# Editing a nanobody against a Fido domain-containing protein

The target was a Fido domain-containing protein from Actinomycetes.

Target sequence: MTEYLDANDVIQIAEITLGGRVGVRDWGLLQSAVARPQASVFGEDAYPTLFDKAAALLHSVSSNHSLVDGNKRTGWASAAVFLHINGHPLKEPLDEDAAEEFVLAVAQSQLSNPEIANRLRLFVA

Starting nanobody, numbered sequentially along the chain: QLQLVESGGGLVQAGGSMRLSCAASRNVQLMASGWHRQAPGKQRELVAKIKLKKTTYADSVKGRFTISRDNTKNTVYLQMNSLKVEDTAVYYCAAEPFWMNIRYWGQGTQVTVSS

Co-folded model of the target and the binder:
Amino acid sequence: MTEYLDANDVIQIAEITLGGRVGVRDWGLLQSAVARPQASVFGEDAYPTLFDKAAALLHSVSSNHSLVDGNKRTGWASAAVFLHINGHPLKEPLDEDAAEEFVLAVAQSQLSNPEIANRLRLFVA
Amino acid sequence: QLQLVESGGGLVQAGGSMRLSCAASRNVQLMASGWHRQAPGKQRELVAKIKLKKTTYADSVKGRFTISRDNTKNTVYLQMNSLKVEDTAVYYCAAEPFWMNIRYWGQGTQVTVSS
């Protein structure tokens, strides 16, 4: 079965990524972001594949401003962790410039969820 | 920041057993965690690693050492049985988050196996 992250997981990811304490601006937005991958429509998953789910998580965390700082980096890290714990670790070496440009586009809502999902495929092994 | 603190090392007779513990300051479930060792005059080498549910062991310790993790206590264990003099080394706990190319290290604990 799919393994999901909760809000505490995302906060831990953020604190390690940023190297210190992370302020939560809006707990409701954080809870909404971590729940989004499990959303359903008429009893079916709104985000049916692992990559659709990771895309939803990346977009919500990176763009909804639930954290005081580090939303983009935390969004990326959270999606990467989600994919990893479900069997899809990142490529090594990671093209960090490509990942940064991608996350900026996601955070600015320039990509649809299917486009985000397809692009995420390019970063995993 | 992630802090790792080892305990459980010391002196043990060959053939004996010893359990090392590594207490982490944060949840390590989202990390590859493990034990390395460095014998005098040798390079540090991987002993055992746990990543999600998968364990990996150095050939020299297979069947004698067991790595485990208690995520509720943020603790990684190394059970060492049938100890040999060649197992004498400083043992280091390590953790590497899945999304970063950074490995965190403890300060190490000495294990000395006497004949």

All structures and binding outcomes described here were computed, not measured.

## Candidate 1: F98→L and Y104→R

Let's talk about F98→L and Y104→R, both in the binder's CDR3 loop. Together they hurt predicted binding relative to the parent, the best design so far. F98 had rested against target H84 and I85, while Y104 only grazed target I16. The candidate could not be placed reliably on the target, so its contacts were unknown, and either edit could have been responsible.

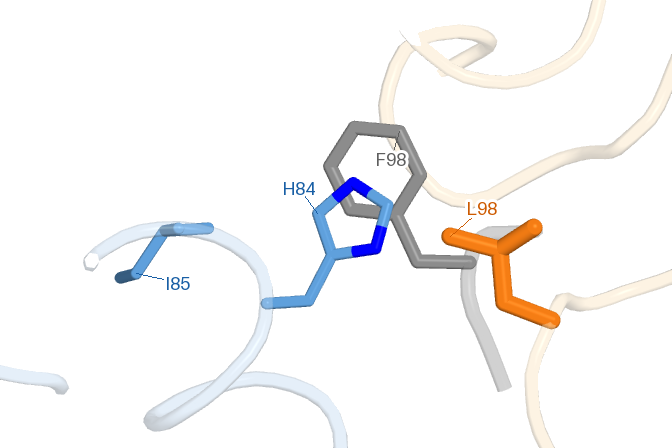
F98→L beside target H84 and I85, with the old side chain gray, the new one orange and target residues blue. Only one of the repeated predictions is pictured each time, with dashes for its possible hydrogen bonds; only those that persist from model to model count as bonds in the text.

## Candidate 2: L30→V and Y104→R

When L30→V in CDR1 was modeled with Y104→R, the complex was destabilized. Binder L30 had touched target I13 and V81, both hydrophobic helix residues. The shorter valine may have struggled to reach them, but no dependable pose emerged. Y104→R, shared with the previous candidate, was also a suspect. The starting design remained the parent.

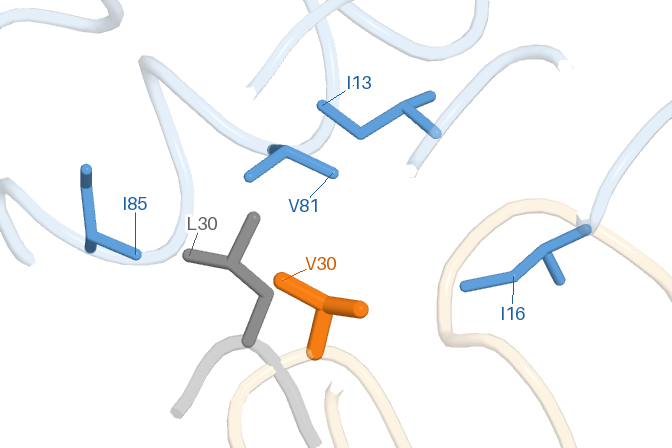
L30→V with target I13, I16, V81 and I85.

## Candidate 3: L52→Y

Should the binder carry L52→Y in CDR2, the prediction was that its affinity would rise. Leucine had simply leaned on target I85. Tyrosine kept that contact and added a hydrogen bond to the same residue's backbone, which a leucine side chain cannot do. This pairing of ring and hydroxyl plausibly explained the gain.

Elsewhere, binder P97 settled against target I16, while binder L30 lost touch with target V81. L52→Y was carried forward.

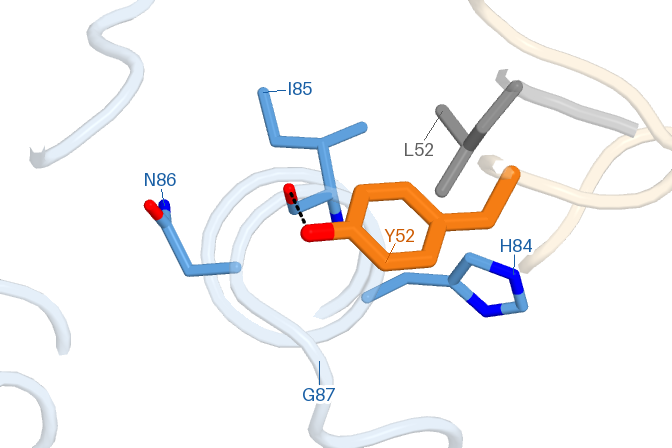
L52→Y with target H84, I85, N86 and G87.

## Candidate 4: W99→Y

Probably, going by the prediction, W99→Y left the binder holding the target far less tightly. In the parent, this CDR3 tryptophan lay among target I13, I16, A77 and V81 and made a hydrogen bond to target T17. The candidate had no trustworthy pose. Tyrosine is also aromatic and can donate a hydrogen bond, but its smaller ring and differently placed donor likely could not do both jobs here.

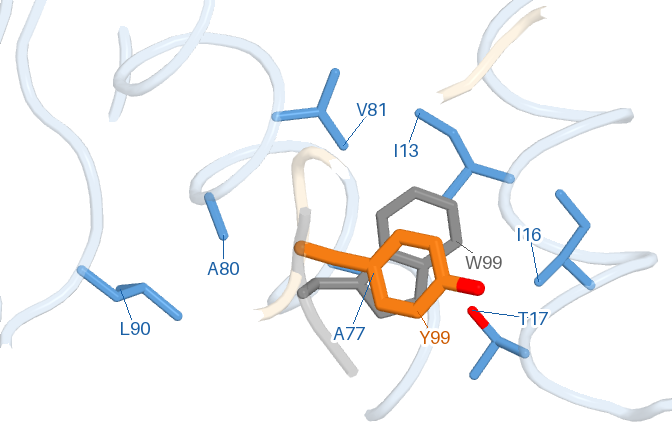
W99→Y among target I13, I16, T17, A77 and V81.

## Candidate 5: W99→D

W99→D in the binder was expected to lower affinity sharply, and no reliable complex was found. Aspartate is short and charged, so it would leave much of the tryptophan's hydrophobic site uncovered. Burying it there would also strip water from a charge with little compensation. Both effects may have contributed, and W99 stayed.

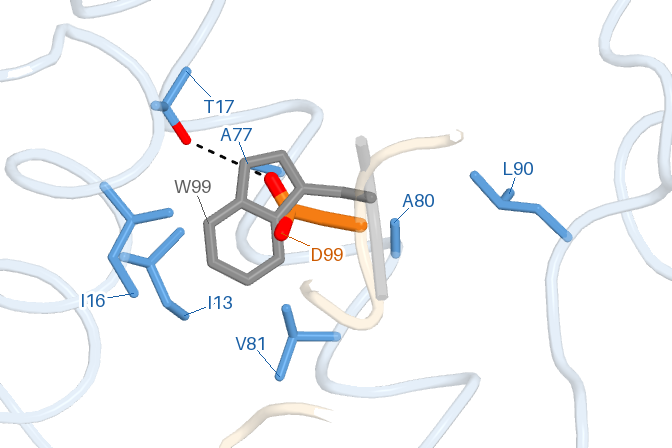
W99→D among target I13, I16, T17, A77 and V81.

## Candidate 6: K53→V

Consider K53→V in CDR2, which hurt predicted binding. The lysine had only brushed target E3, and the candidate's placement was uncertain, so the contacts did not explain the loss. Lysine may have offered a loose attraction to the glutamate, or the branched valine may have altered the loop. The parent kept K53.

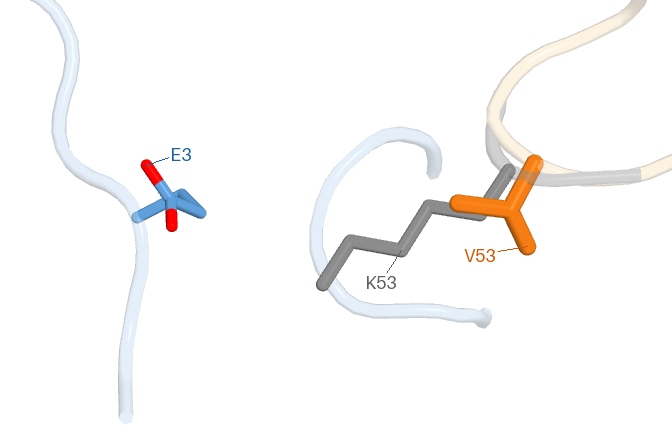
K53→V near target E3.

## Candidate 7: P97→S

When P97→S was modeled, the complex was strongly destabilized, with no convincing pose. Binder P97 had lain against target I16. Proline supplies a nonpolar ring and restricts the backbone, so a flexible, polar serine may have both weakened that contact and loosened the CDR3 loop that presents W99.

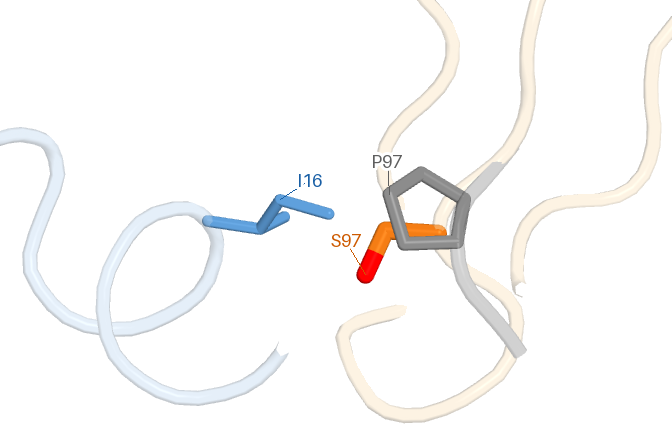
P97→S beside target I16.

## Candidate 8: P97→Y and N101→S

With P97→Y and N101→S in CDR3, the binder's affinity was predicted to fall steeply. Binder P97 had touched target I16, whereas binder N101 had no consistent partner, and the new contacts could not be established. Losing proline's shape would fit both this result and the serine result, although N101→S could not be cleared. Neither edit was kept.

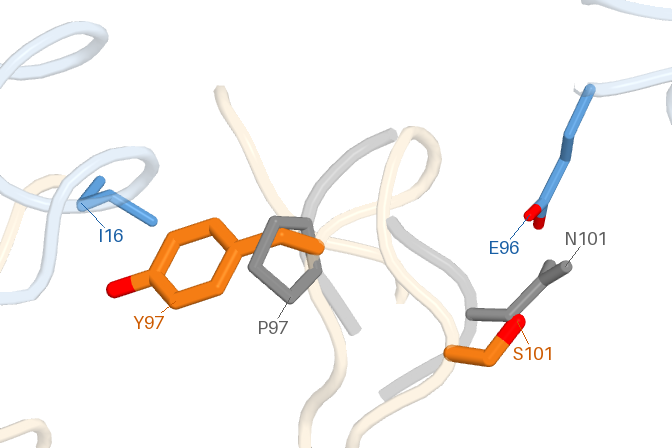
P97→Y and N101→S with target I16 and E96.

## Candidate 9: L30→F

In the prediction, L30→F left the binder gripping the target far more tightly. The parent's leucine reached only target I13. Phenylalanine kept that contact and extended to target L5, D9, V81 and I85. Its broad ring apparently filled a largely hydrophobic patch that leucine had only partly covered.

The changes spread beyond the edited residue. Binder Q29 gained a hydrogen bond to target Q12, binder N101 gained one to the backbone of target L94, and binder M31 met target I16 as binder R26 left it. This candidate became the parent, carrying F30 and Y52.

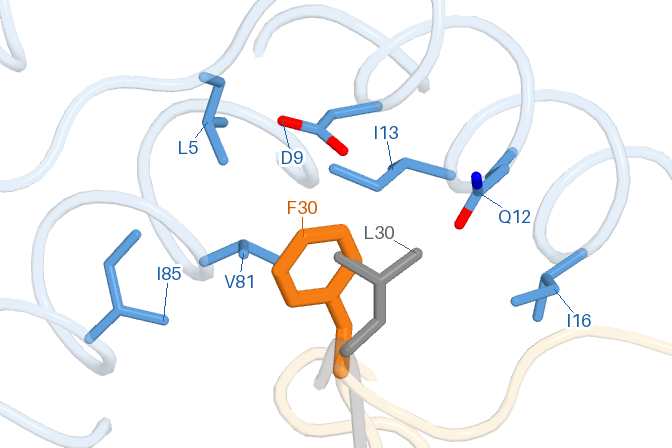
L30→F among target L5, D9, I13, V81 and I85.

## Candidate 10: F98→Y

F98→Y in the binder was expected to lower affinity. Either ring sat against target H84, so the local contact gave no explanation, although binder Y52 lost its packing against target E3. The added hydroxyl may have nudged the fit between the loops and the target. F98 was retained.

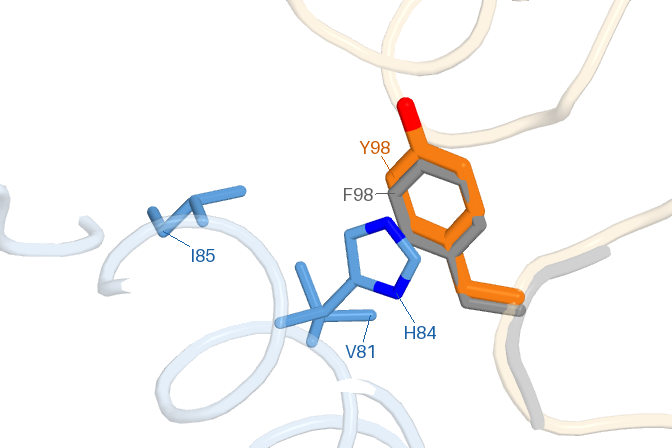
F98→Y with target V81, H84 and I85.

## Candidate 11: T55→L and E96→K

Let's turn to T55→L in CDR2 and E96→K in CDR3. Together they helped predicted binding. Binder position 55 made no lasting contact before or after. Binder E96 had none in the parent either, though in the starting design it had sat near the like-charged target E92. Lysine reversed the charge and formed a salt bridge with that loop residue.

Binder Q1 also gained contact with target G19, and binder M100 with target I16. The salt bridge offered a plausible explanation, but neither edit was tested alone, so the gain belonged to the pair. Both were carried forward.

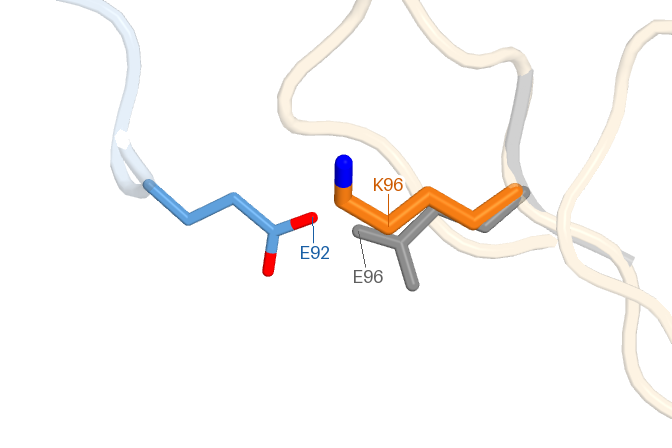
E96→K beside target E92.

## Candidate 12: W99→L

When W99→L was modeled, the complex was greatly destabilized. Leucine touched target A77, A80 and V81, but lost the tryptophan's contacts with target I13 and I16 and its hydrogen bond to T17. Binder Q1, R26 and Q29 also lost their respective links to target G19, E15 and Q12. Hydrophobicity alone seemed insufficient: the site appeared to need a side chain spanning both helical stretches. The parent was unchanged.

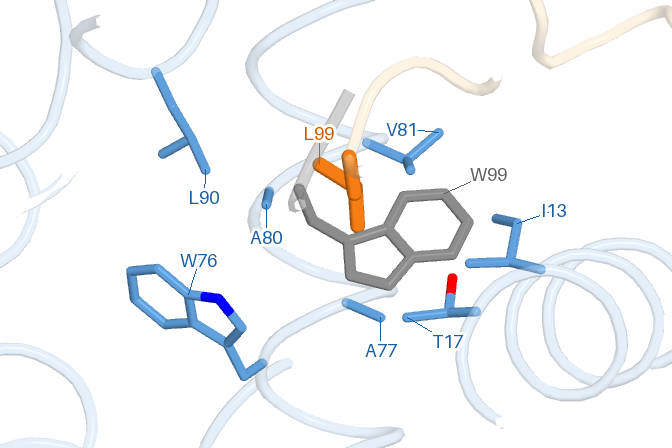
W99→L among target I13, T17, A77, A80 and V81.

## Candidate 13: Y52→H

Should the binder carry Y52→H, its affinity was predicted to hold roughly steady. In this parent, Y52 touched target E3 and I85 and made a hydrogen bond to E3. Histidine kept that bond and the I85 contact and added a bond to the I85 backbone. Packing against E3 was lost, as was binder M100's contact with target I16. Either polar ring seemed to serve, and Y52 stayed.

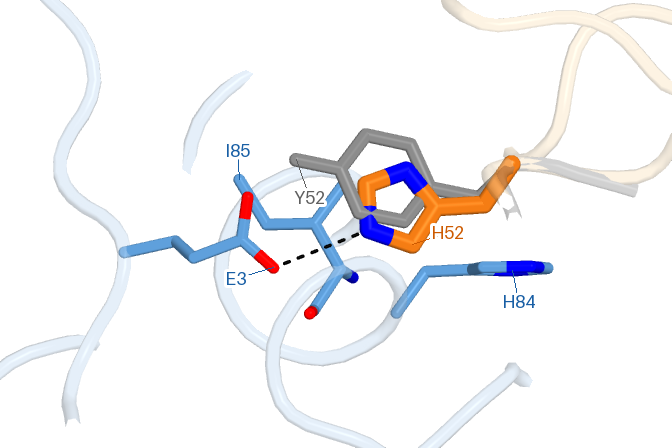
Y52→H with target E3, H84 and I85.

## Candidate 14: F30→R and F98→L

As modeled, F30→R and F98→L left the binder attached far less tightly. Arginine formed a salt bridge with target D9 and still touched V81, but gave up L5, I13 and I85. Binder L98 preserved the contact with target H84, while binder Q29 lost its hydrogen bond and M100 its packing. The salt bridge likely could not repay the lost hydrophobic contact, though F98→L may have added to the cost. Both edits were dropped.

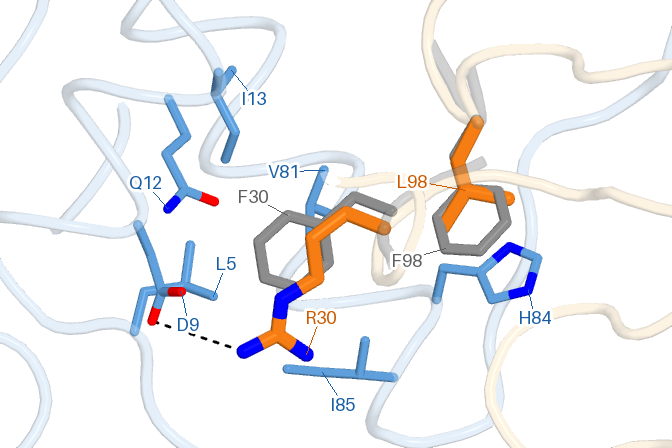
F30→R and F98→L with target L5, D9, I13, V81, H84 and I85.

## Candidate 15: F30→N and P97→E

F30→N and P97→E in the binder were expected to lower affinity greatly, and the bound arrangement was unresolved. A small amide replaced the ring covering the patch around target I13 and V81, and a charge replaced the proline beside target I16. Both put polar groups where nonpolar ones had fitted, a plausible cause, but their shares could not be separated.

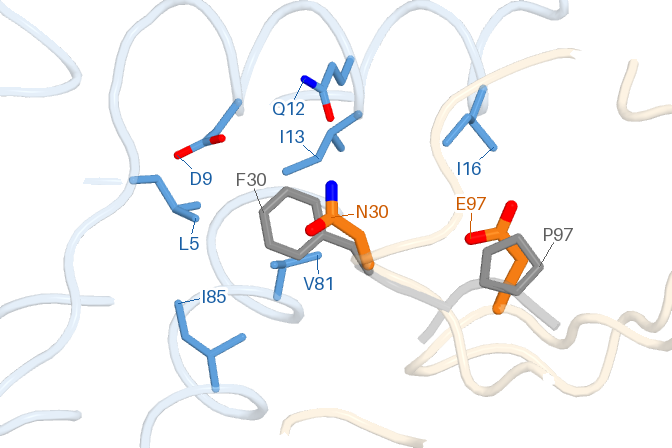
F30→N and P97→E laid onto the parent's pose, with target L5, I13, I16, V81 and I85.

## Candidate 16: K96→R

Let's talk about K96→R in CDR3. It left predicted binding about the same. Arginine made a salt bridge with target E92 just as lysine had, suggesting that the positive charge mattered more than the shape of the group carrying it. The parent kept K96.

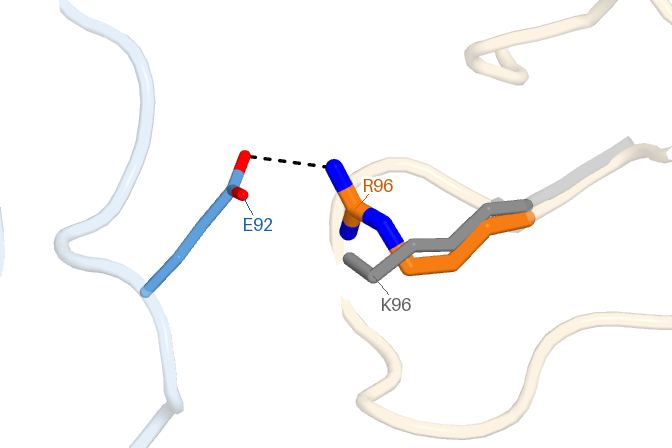
K96→R beside target E92.

## What this target wants from a binder

The best design was candidate 11, which carried L30→F, L52→Y, T55→L and E96→K. It was predicted to bind far better than the start, with a confidently modeled interface.

Final sequence: QLQLVESGGGLVQAGGSMRLSCAASRNVQFMASGWHRQAPGKQRELVAKIKYKKLTYADSVKGRFTISRDNTKNTVYLQMNSLKVEDTAVYYCAAKPFWMNIRYWGQGTQVTVSS

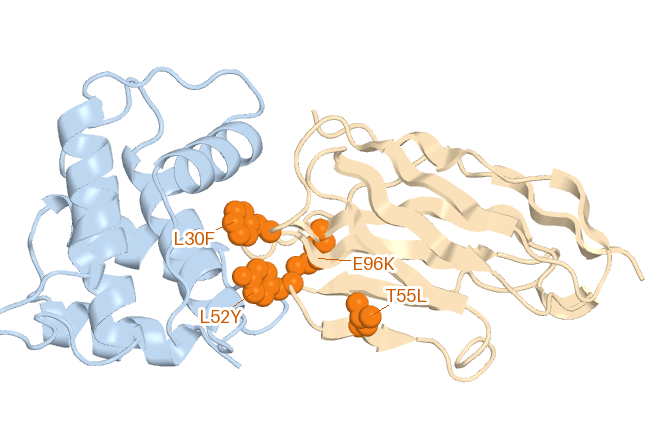
The final complex, with the target pale blue, the binder pale orange and side chains that differ from the start as orange spheres.

Above all, the predictions favored large aromatic side chains against the target's hydrophobic helical surface. Phenylalanine at binder position 30 covered target L5, I13, V81 and I85. Tryptophan at binder position 99 reached from target I13 and I16 to A77 and V81 while hydrogen bonding to T17. Beside it, the binder did best with proline at 97, against target I16, and phenylalanine at 98, against target H84.

Around that core, the predictions favored polar partners. Binder position 52 suited a hydrogen-bonding ring, tyrosine or histidine, near target E3 and I85. Binder K53 formed a salt bridge with target E3 in the final design, and either lysine or arginine at binder position 96 paired with target E92.

The predictions argued against shrinking the binder's W99, replacing P97, adding a hydroxyl to F98 or trading K53 for valine. Small or polar residues at 30, leucine at 98 and arginine at 104 also appeared only in poorer candidates, though always alongside another edit, so those warnings were less certain.